# A nanobody against a bacterial DUF1844 domain

The surface covered by this nanobody, on a bacterial DUF1844 domain-containing protein, had three parts: an exposed N-terminal strand, a largely nonpolar helical face, and a rim of basic side chains on a loop and a second helix. All structures and binding outcomes described here were computed, not measured.

Target sequence: MQVDFGEVSFDMLVQSLAASALVHLGDRSDRVTGAKVPPNPVAAVQMIELLALLEEKTQGNLDDREMQLLTKTVRVLRTRLLEVKKNSASGSTSVT

Starting nanobody: QVQLQESGGGSVQAGGSLRLSCVASGSDDEFFEMDWYRQAPGKQRELVAGITSYGMKIYGDFVKGRFTISRDNAKNTVYLQMDSLKPEDTAVYYCAASLLDDDEGYVEYWGHGTQVTVSS

Folding the sequences together gives this model.
Amino acid sequence: MQVDFGEVSFDMLVQSLAASALVHLGDRSDRVTGAKVPPNPVAAVQMIELLALLEEKTQGNLDDREMQLLTKTVRVLRTRLLEVKKNSASGSTSVT
Amino acid sequence: QVQLQESGGGSVQAGGSLRLSCVASGSDDEFFEMDWYRQAPGKQRELVAGITSYGMKIYGDFVKGRFTISRDNAKNTVYLQMDSLKPEDTAVYYCAASLLDDDEGYVEYWGHGTQVTVSS
């Protein structure tokens, strides 16, 4: 697999952490192997908490676009995490 | 509703070139990733190339510099320039796009596929 990163940006930082979280939520396939892996909520929590820490530490230092990107990303991922935990705890019938 | 429309497939001789396009419609949000996959008869689907909204690109090992992915964010369009085509590149090529959505979460959309046939 060959990667071209282009220019380093705040958006790239946010997206790379989000991509890792999505793999661990079971939403996104691992792009190296091409396979979805079973959800790993512990690893997903860690990636989402890194994004939340980033949100906290950059407060007041982002332009509006960057702030909206980061805030939306954390919000969507937290919602997904709660859904994944509920499905695991309840023995969800959504497995088909 | 999000829809992906592929175009640009067809038949070409080995060594030739094709340019695939995929237009995404039905979303005001910027897509998280847009990708090209391919599947040949009797083979597993494989990633050809992917591009993020911020320009990071990834290519499968078999590409070896022959293909170039690019993106026009204003048109929600992704392109795959395929040069130096080989008979091994014969496959159905699929466009895929993903979105982070407040209501739906992480959502993947797939195109219909476009046939690429490379003759020796």
């Amino acid at each position: 697999m060959q990667v071209d990163f282009g220019e380093v940006s705040f958006d790239m930082l946010v997206q790379s952490l989000a991509a890792s979280a999505l793999v661990h939520l079971g939403d996104r396939s691992d792009r190296v192997t091409g396979a979805k892996v079973p959800p790993n909520p512990v690893a997903a929590v860690q990636m989402i908490e890194l994004l939340a820490l980033l949100e906290e530490k950059t407060q007041g230092n982002l332009d509006d676009r960057e702030m909206q990107l980061l805030t939306k990303t954390v919000r969507v991922l937290r919602t997904r995490l709660l859904e994944v935990k509920k499905n695991s705890a309840s023995g969800s019938t959504s497995v088909t | 509703q999000v829809q992906l429309q592929e175009s640009g497939g067809g038949s070409v001789q080995a060594g030739g070139s094709l340019r695939l396009s995929c237009v995404a419609s039905g979303s005001d949000d910027e897509f998280f990733e847009m990708d090209w996959y391919r599947q040949a008869p009797g083979k597993q689907r494989e990633l050809v190339a992917g591009i993020t909204s911020y320009g990071m690109k990834i290519y499968g090992d078999f590409v070896k510099g022959r293909f170039t992915i690019s993106r026009d964010n204003a048109k929600n369009t992704v392109y795959l320039q395929m040069d130096s085509l080989k008979p091994e590149d014969t496959a159905v090529y699929y466009c895929a796009a993903s979105l982070l959505d407040d209501d739906e979460g992480y959502v993947e959309y797939w195109g219909h596929g476009t046939q690429v046939t490379v003759s020796s």

Residues are numbered sequentially along each chain, without antibody conventions. Mutations always belonged to the binder, and each variant was compared with the baseline, the best design up to that point.

## 1. E33W + M56V + K57Y + I58M

In CDR1, Glu33 formed salt bridges with target Arg28 and Arg31. In CDR2, Met56 lay against target Val3 and Phe5, Lys57 paired its backbone with target Asp4, and Ile58 touched target Met1, Val3 and Arg31.

The predicted effect was negative. The binder shifted, and Trp33 took over the contacts of binder Phe32 with target Ala18, Ala19 and Leu22. The added packing apparently could not repay the loss of the Glu33 salt bridges and the backbone pairing.

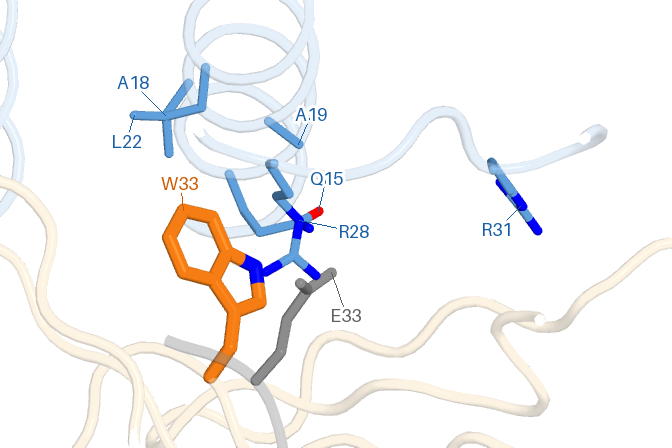
E33W beside target Gln15, Ala18, Ala19, Leu22, Arg28 and Arg31, with the old side chain gray, the new one orange and target residues blue. Dashes in these pictures mark polar contacts in a single prediction; only those that persist from model to model count as bonds in the text.

## 2. F32A + D102E + G105W + Y106M

Phe32 covered target Gln15, Ala18, Ala19 and Leu22. In CDR3, Asp102 paired with target Arg75, Gly105 grazed target Val76 and Arg80, and Tyr106 rested on target Leu22, Asp27 and Arg28.

Binding was predicted to weaken sharply, and no reliable complex emerged. Removing both rings around target Leu22 may have stripped the interface of its nonpolar center.

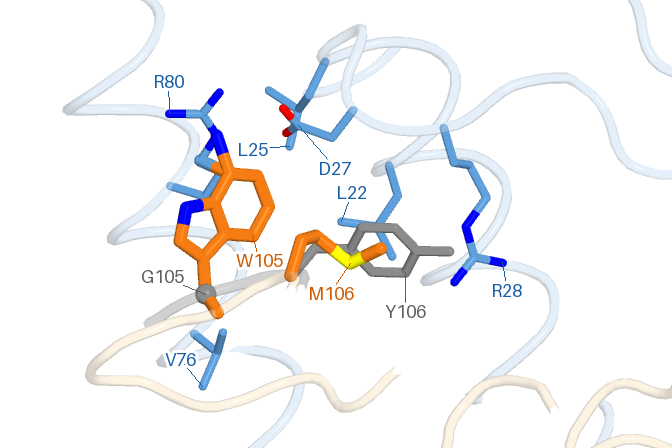
G105W and Y106M with target Leu22, Leu25, Asp27, Arg28, Val76 and Arg80.

## 3. E30D + T52A

Glu30 had no lasting contact with the target, while Thr52 pressed against target Gln15.

The predicted effect was positive, and this variant became the baseline. Asp30 also stayed free, and Ala52 only brushed the glutamine. The contacts did not explain the gain, although a smaller residue at 52 may have eased the fit.

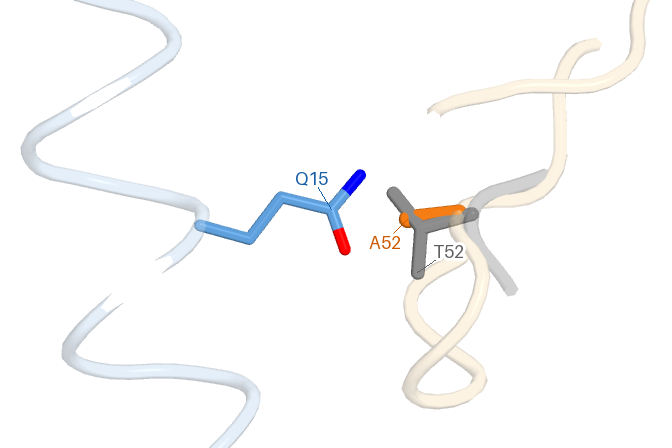
T52A next to target Gln15.

## 4. Y59E + Y106K

Tyr59 lay on target Gln2 and shared a backbone hydrogen bond with it. Tyr106 spanned target Leu22, Asp27 and Arg28.

This pair had a strongly negative predicted effect and gave no dependable pose. Both mutations traded a flat ring for a flexible, charged chain that probably packed less well.

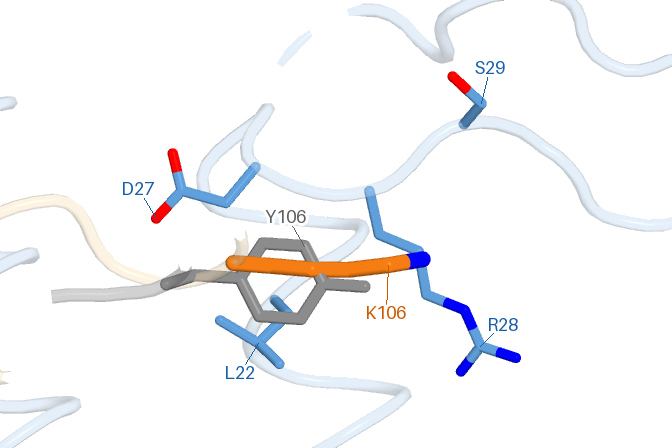
Y106K with target Leu22, Asp27, Arg28 and Ser29.

## 5. G55R + Y106H

Gly55 sat at the edge of target Asp4, and Tyr106 bridged the target's helix and loop at Leu22, Asp27 and Arg28.

The variant was predicted to weaken binding greatly. Arg55 only skimmed target Asp4, Phe5 and Glu7. His106 kept target Leu22 and hydrogen-bonded to the Asp27 backbone, but no longer packed against Arg28, so its ring may have been too small.

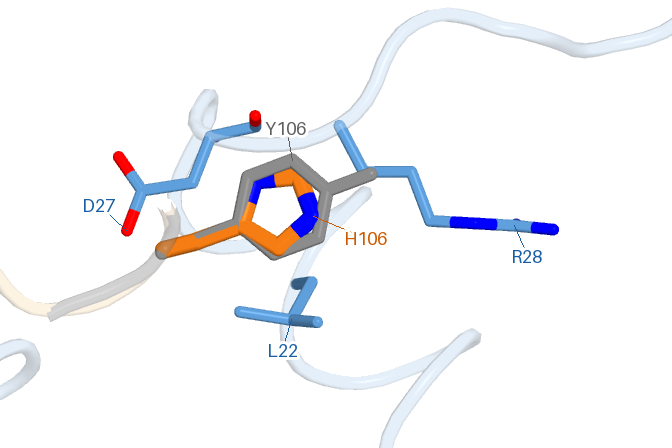
Y106H with target Leu22, Asp27 and Arg28.

## 6. S53H + Y54N + G55A

Ser53 hydrogen-bonded to target Gln15, Tyr54 covered target Asp11, Met12 and Gln15, and Gly55 was just within reach of target Asp4.

The predicted effect was neutral, so the baseline stood. His53 lost the hydrogen bond, but Asn54 made one to target Ser9 while retaining Asp11 and Met12, and binder Ala52 settled against target Gln15. Gains and losses seemed to cancel.

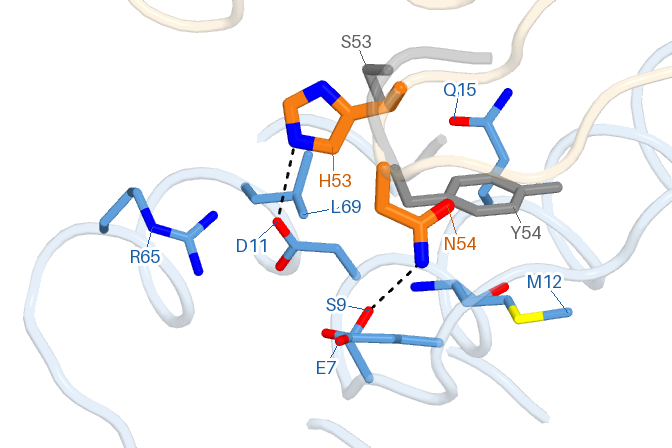
Y54N and S53H with target Glu7, Ser9, Asp11, Met12, Gln15, Arg65 and Leu69.

## 7. D35Y + Y59W + D102V + Y106N

Asp35 and Asp102 formed salt bridges with target Arg31 and Arg75, respectively. Tyr59 adjoined target Gln2, and Tyr106 lay across target Leu22, Asp27 and Arg28.

A large negative effect was predicted. Tyr35 hydrogen-bonded to target Arg28 and Arg31, and Trp59 extended to target Asp4. However, both salt bridges were gone and Asn106 left target Arg28 uncovered, which probably outweighed the additions.

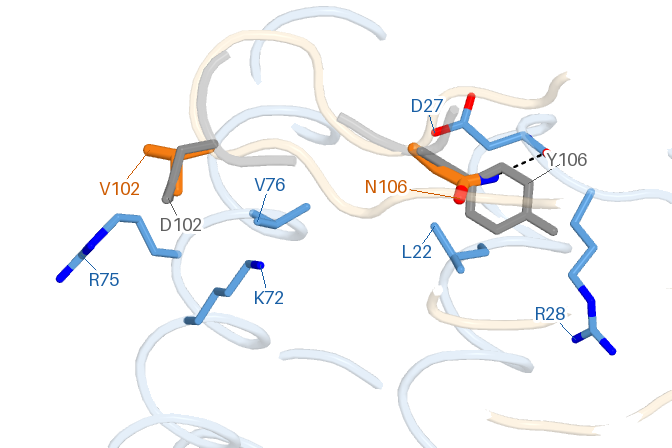
Y106N and D102V with target Leu22, Asp27, Arg28, Lys72, Arg75 and Val76.

## 8. I58D + Y59W + E104R

Ile58 touched target Met1, Val3 and Arg31, and Tyr59 was paired with target Gln2. Glu104 had no steady partner.

These mutations were predicted to strengthen binding and were all carried forward. Asp58 kept target Met1 and Val3 while adding a salt bridge to Arg31. Trp59 preserved the backbone bond and again reached target Asp4. Arg104 stayed free, but binder Glu108 now paired with target Lys36. Better charge matching and a broader ring were both plausible contributors.

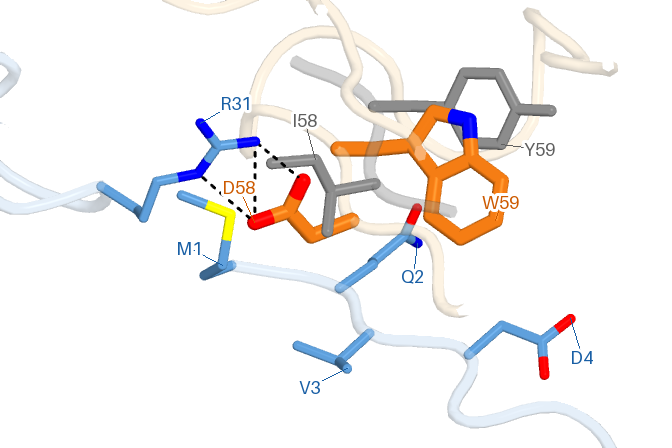
I58D and Y59W with target Met1, Gln2, Val3, Asp4 and Arg31.

## 9. E33K + Y106R

Glu33 engaged target Arg28 and Arg31, and Tyr106 packed on the same Arg28 along with Leu22 and Asp27.

The predicted effect was severely negative, with no credible binding arrangement. Two new positive charges facing an arginine-rich loop would be expected to repel it.

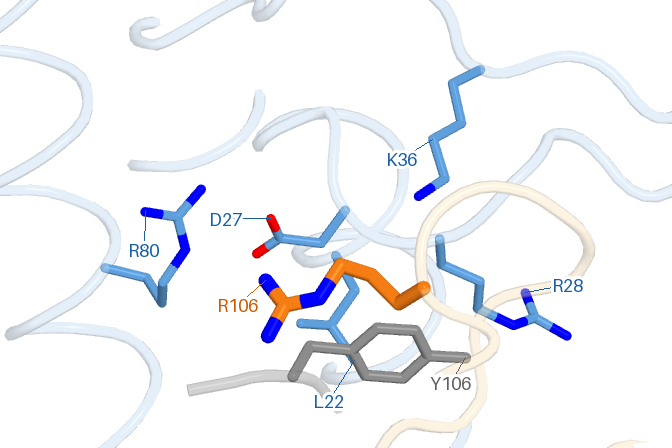
Y106R laid onto the baseline pose, with target Leu22, Asp27, Arg28, Lys36 and Arg80.

## 10. D35Y + Y54L + D101A

Asp35 paired with target Arg31, Tyr54 lay over target Asp11, Met12 and Gln15, and Asp101 scarcely met target Val76.

Together these were predicted to weaken binding markedly, and the complex could not be modelled reliably. Loss of the salt bridge, shared with variant 7, was one possible cause.

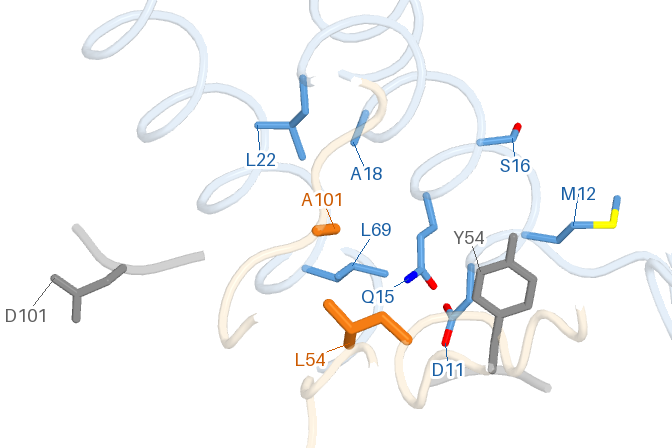
Y54L and D101A laid onto the baseline pose, with target Asp11, Met12, Gln15, Ser16, Ala18, Leu22 and Leu69.

## 11. F32Y + Y54L

Phe32 occupied the patch formed by target Gln15, Ala18, Ala19 and Leu22. Tyr54 covered the neighboring target Asp11, Met12 and Gln15.

The predicted effect was strongly negative. Tyr32 hydrogen-bonded to target Gln15 but lost both alanines, suggesting that a hydroxyl did not suit that nonpolar floor. Leu54 exchanged target Met12 for Leu69 and may have shared the blame.

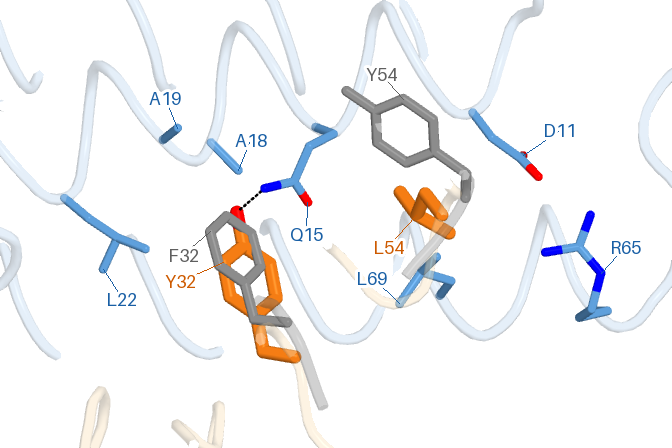
F32Y and Y54L with target Asp11, Gln15, Ala18, Ala19, Leu22, Arg65 and Leu69.

## 12. E33Q + D58G + D102F

All three acidic residues formed salt bridges: Glu33 with target Arg28 and Arg31, Asp58 with Arg31, and Asp102 with Arg75.

Replacing them was predicted to weaken binding substantially. Gln33 and Gly58 made only glancing contacts, and Phe102 leaned on target Lys72 and Arg75. Neutral side chains seemed poor substitutes for carboxylates along this basic rim.

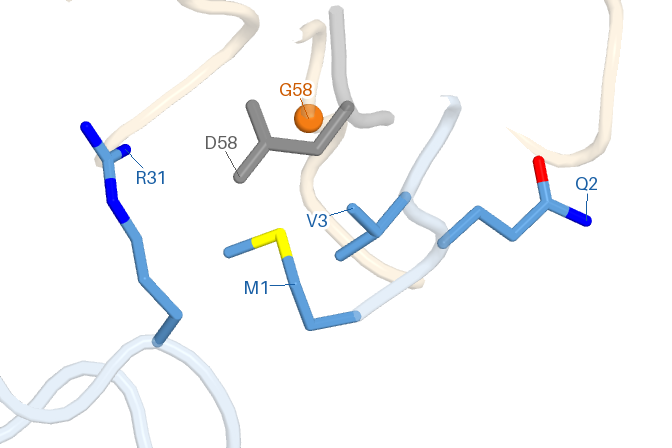
D58G with target Met1, Gln2, Val3 and Arg31.

## 13. S53D + D58Y + D102N + Y106E

Ser53 bonded to target Gln15, Asp58 and Asp102 paired with target Arg31 and Arg75, and Tyr106 covered target Leu22, Asp27 and Arg28.

Here the predicted effect was heavily negative. Glu106 gained a salt bridge to target Arg28, and Tyr58 packed on target Val3 and Arg31. That apparently fell short of replacing two salt bridges, the Ser53 hydrogen bond and the ring at 106.

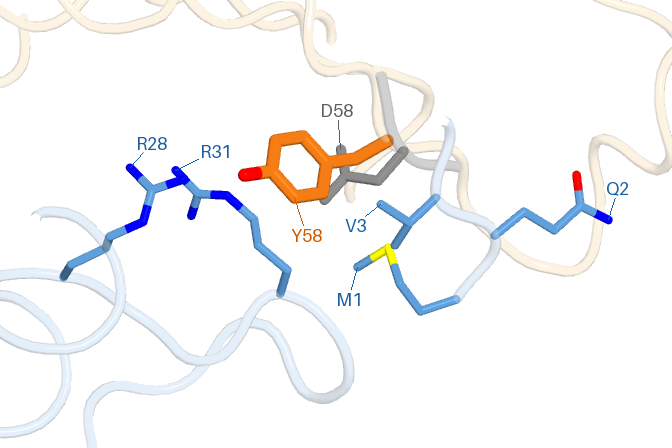
D58Y with target Met1, Gln2, Val3, Arg28 and Arg31.

## 14. Y54F + Y106Q

Tyr54 contacted target Asp11, Met12 and Gln15, while Tyr106 contacted target Leu22, Asp27 and Arg28.

Binding was predicted to weaken a great deal. Phe54 retained all its partners, whereas Gln106 kept only target Leu22. Binder Leu100 also lost that leucine, and binder Glu108 parted from target Lys36. Position 106 was the likelier cause, perhaps because its ring supported the rest of CDR3.

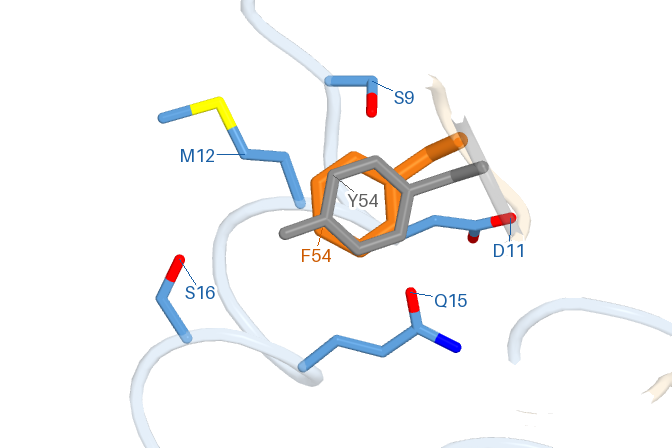
Y54F with target Ser9, Asp11, Met12, Gln15 and Ser16.

## 15. D29H + S53T + Y106E

Asp29 lightly touched target Lys72, Ser53 bonded to target Gln15, and Tyr106 sat against target Leu22, Asp27 and Arg28.

The prediction was for a large negative effect. His29 had no stable contact, and Thr53 lost the hydrogen bond. Glu106 again paired with target Arg28, but binder Leu100 let go of target Leu22 and Lys72. Charge pairing apparently could not replace the ring's packing.

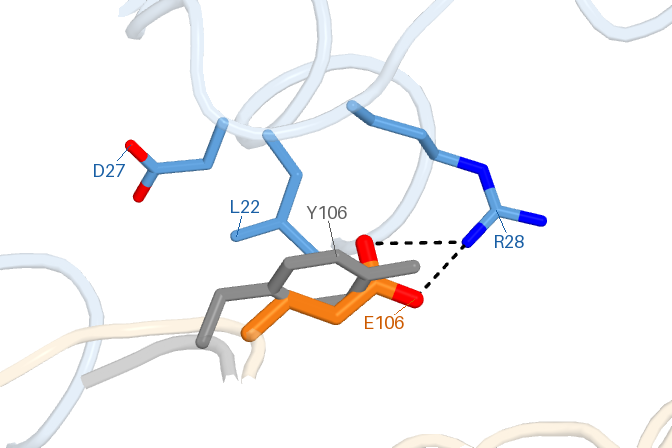
Y106E with target Leu22, Asp27 and Arg28.

## 16. F31L + S53R + L99T + D101G

Phe31 and Leu99 made no persistent target contacts. Ser53 bonded to target Gln15, and Asp101 grazed target Val76.

The combination was predicted to strengthen binding and became the baseline. The backbones of Arg53 and binder Tyr54 now hydrogen-bonded to target Gln15, and binder Asp30 paired with target Lys72. Leu31, Thr99 and Gly101 added no contacts themselves, so the gain may have come from loops seating differently.

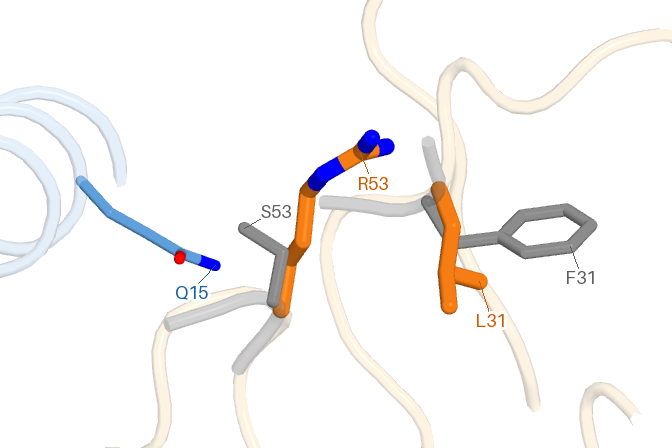
S53R and F31L with target Gln15.

## 17. F32N + G50Y + K57R

Phe32 filled the patch between target Gln15 and Leu22, Gly50 brushed target Arg31, and Lys57 paired its backbone with target Asp4.

The predicted effect was negative, and the nanobody adopted a different pose. Asn32 met target Val42, Tyr50 met target Leu81 and Lys85, and the Arg57 backbone bonded to target Arg78. Losing the ring at 32 or adding bulk at 50 may have disfavored the original site.

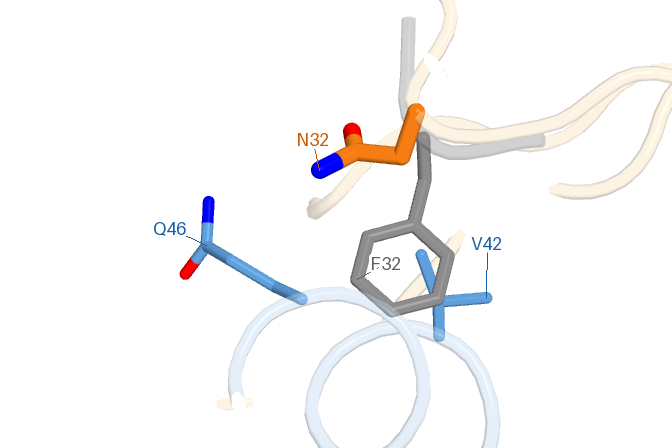
F32N with target Val42 and Gln46, the old binder laid onto the new pose.

## 18. A52T + R53G + W59Y + D102L

Ala52 and the Arg53 backbone contacted target Gln15, Trp59 covered target Gln2 and Asp4, and Asp102 paired with target Arg75.

This variant was predicted to weaken binding drastically and yielded no trustworthy pose. It reversed two retained mutations, made CDR2 more flexible and removed a salt bridge, any of which could have contributed.

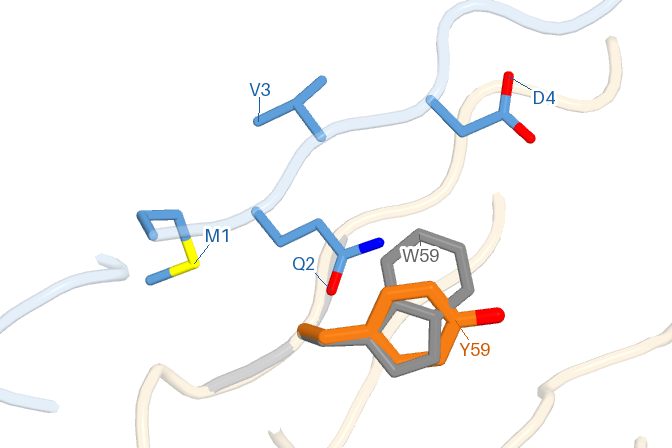
W59Y laid onto the baseline pose, with target Met1, Gln2, Val3 and Asp4.

## The resulting design and the target's preferences

Variant 16 was the best design, carrying E30D + F31L + T52A + S53R + I58D + Y59W + L99T + D101G + E104R. It had a confidently modelled interface and was predicted to bind far better than the starting nanobody.

Final sequence: QVQLQESGGGSVQAGGSLRLSCVASGSDDDLFEMDWYRQAPGKQRELVAGIARYGMKDWGDFVKGRFTISRDNAKNTVYLQMDSLKPEDTAVYYCAASTLGDDRGYVEYWGHGTQVTVSS

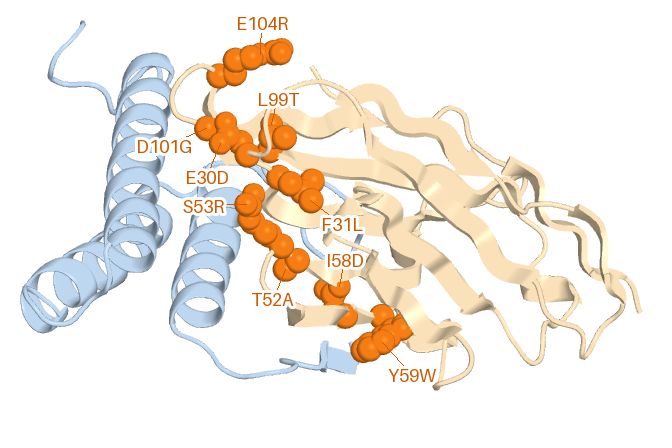
The final complex, with the target pale blue, the binder pale orange and side chains that differ from the start as orange spheres.

Because mutations always came in groups, preferences at individual positions remained inferences. On the helical face, the predictions favored binder Phe32 over target Ala18, Ala19 and Leu22, with binder Leu100 and Tyr106 also enclosing that leucine. Around target Gln15 they favored a small residue at binder position 52 and backbone hydrogen bonds from 53 and 54.

Along the target's N-terminal strand, they favored backbone pairing through binder positions 57 and 59, with Met56 and a broad ring at 59 providing cover. The basic rim was best matched by binder carboxylates: 33, 35 and 58 for target Arg28 and Arg31, 102 for Arg75, 30 for Lys72 and 108 for Lys36.

The predictions argued against neutralizing or reversing the charges at binder positions 33, 35, 58 and 102, and against replacing Phe32 or Tyr106, even with related rings. The variants that fared best kept those two rings and the existing salt bridges while adjusting the residues around them.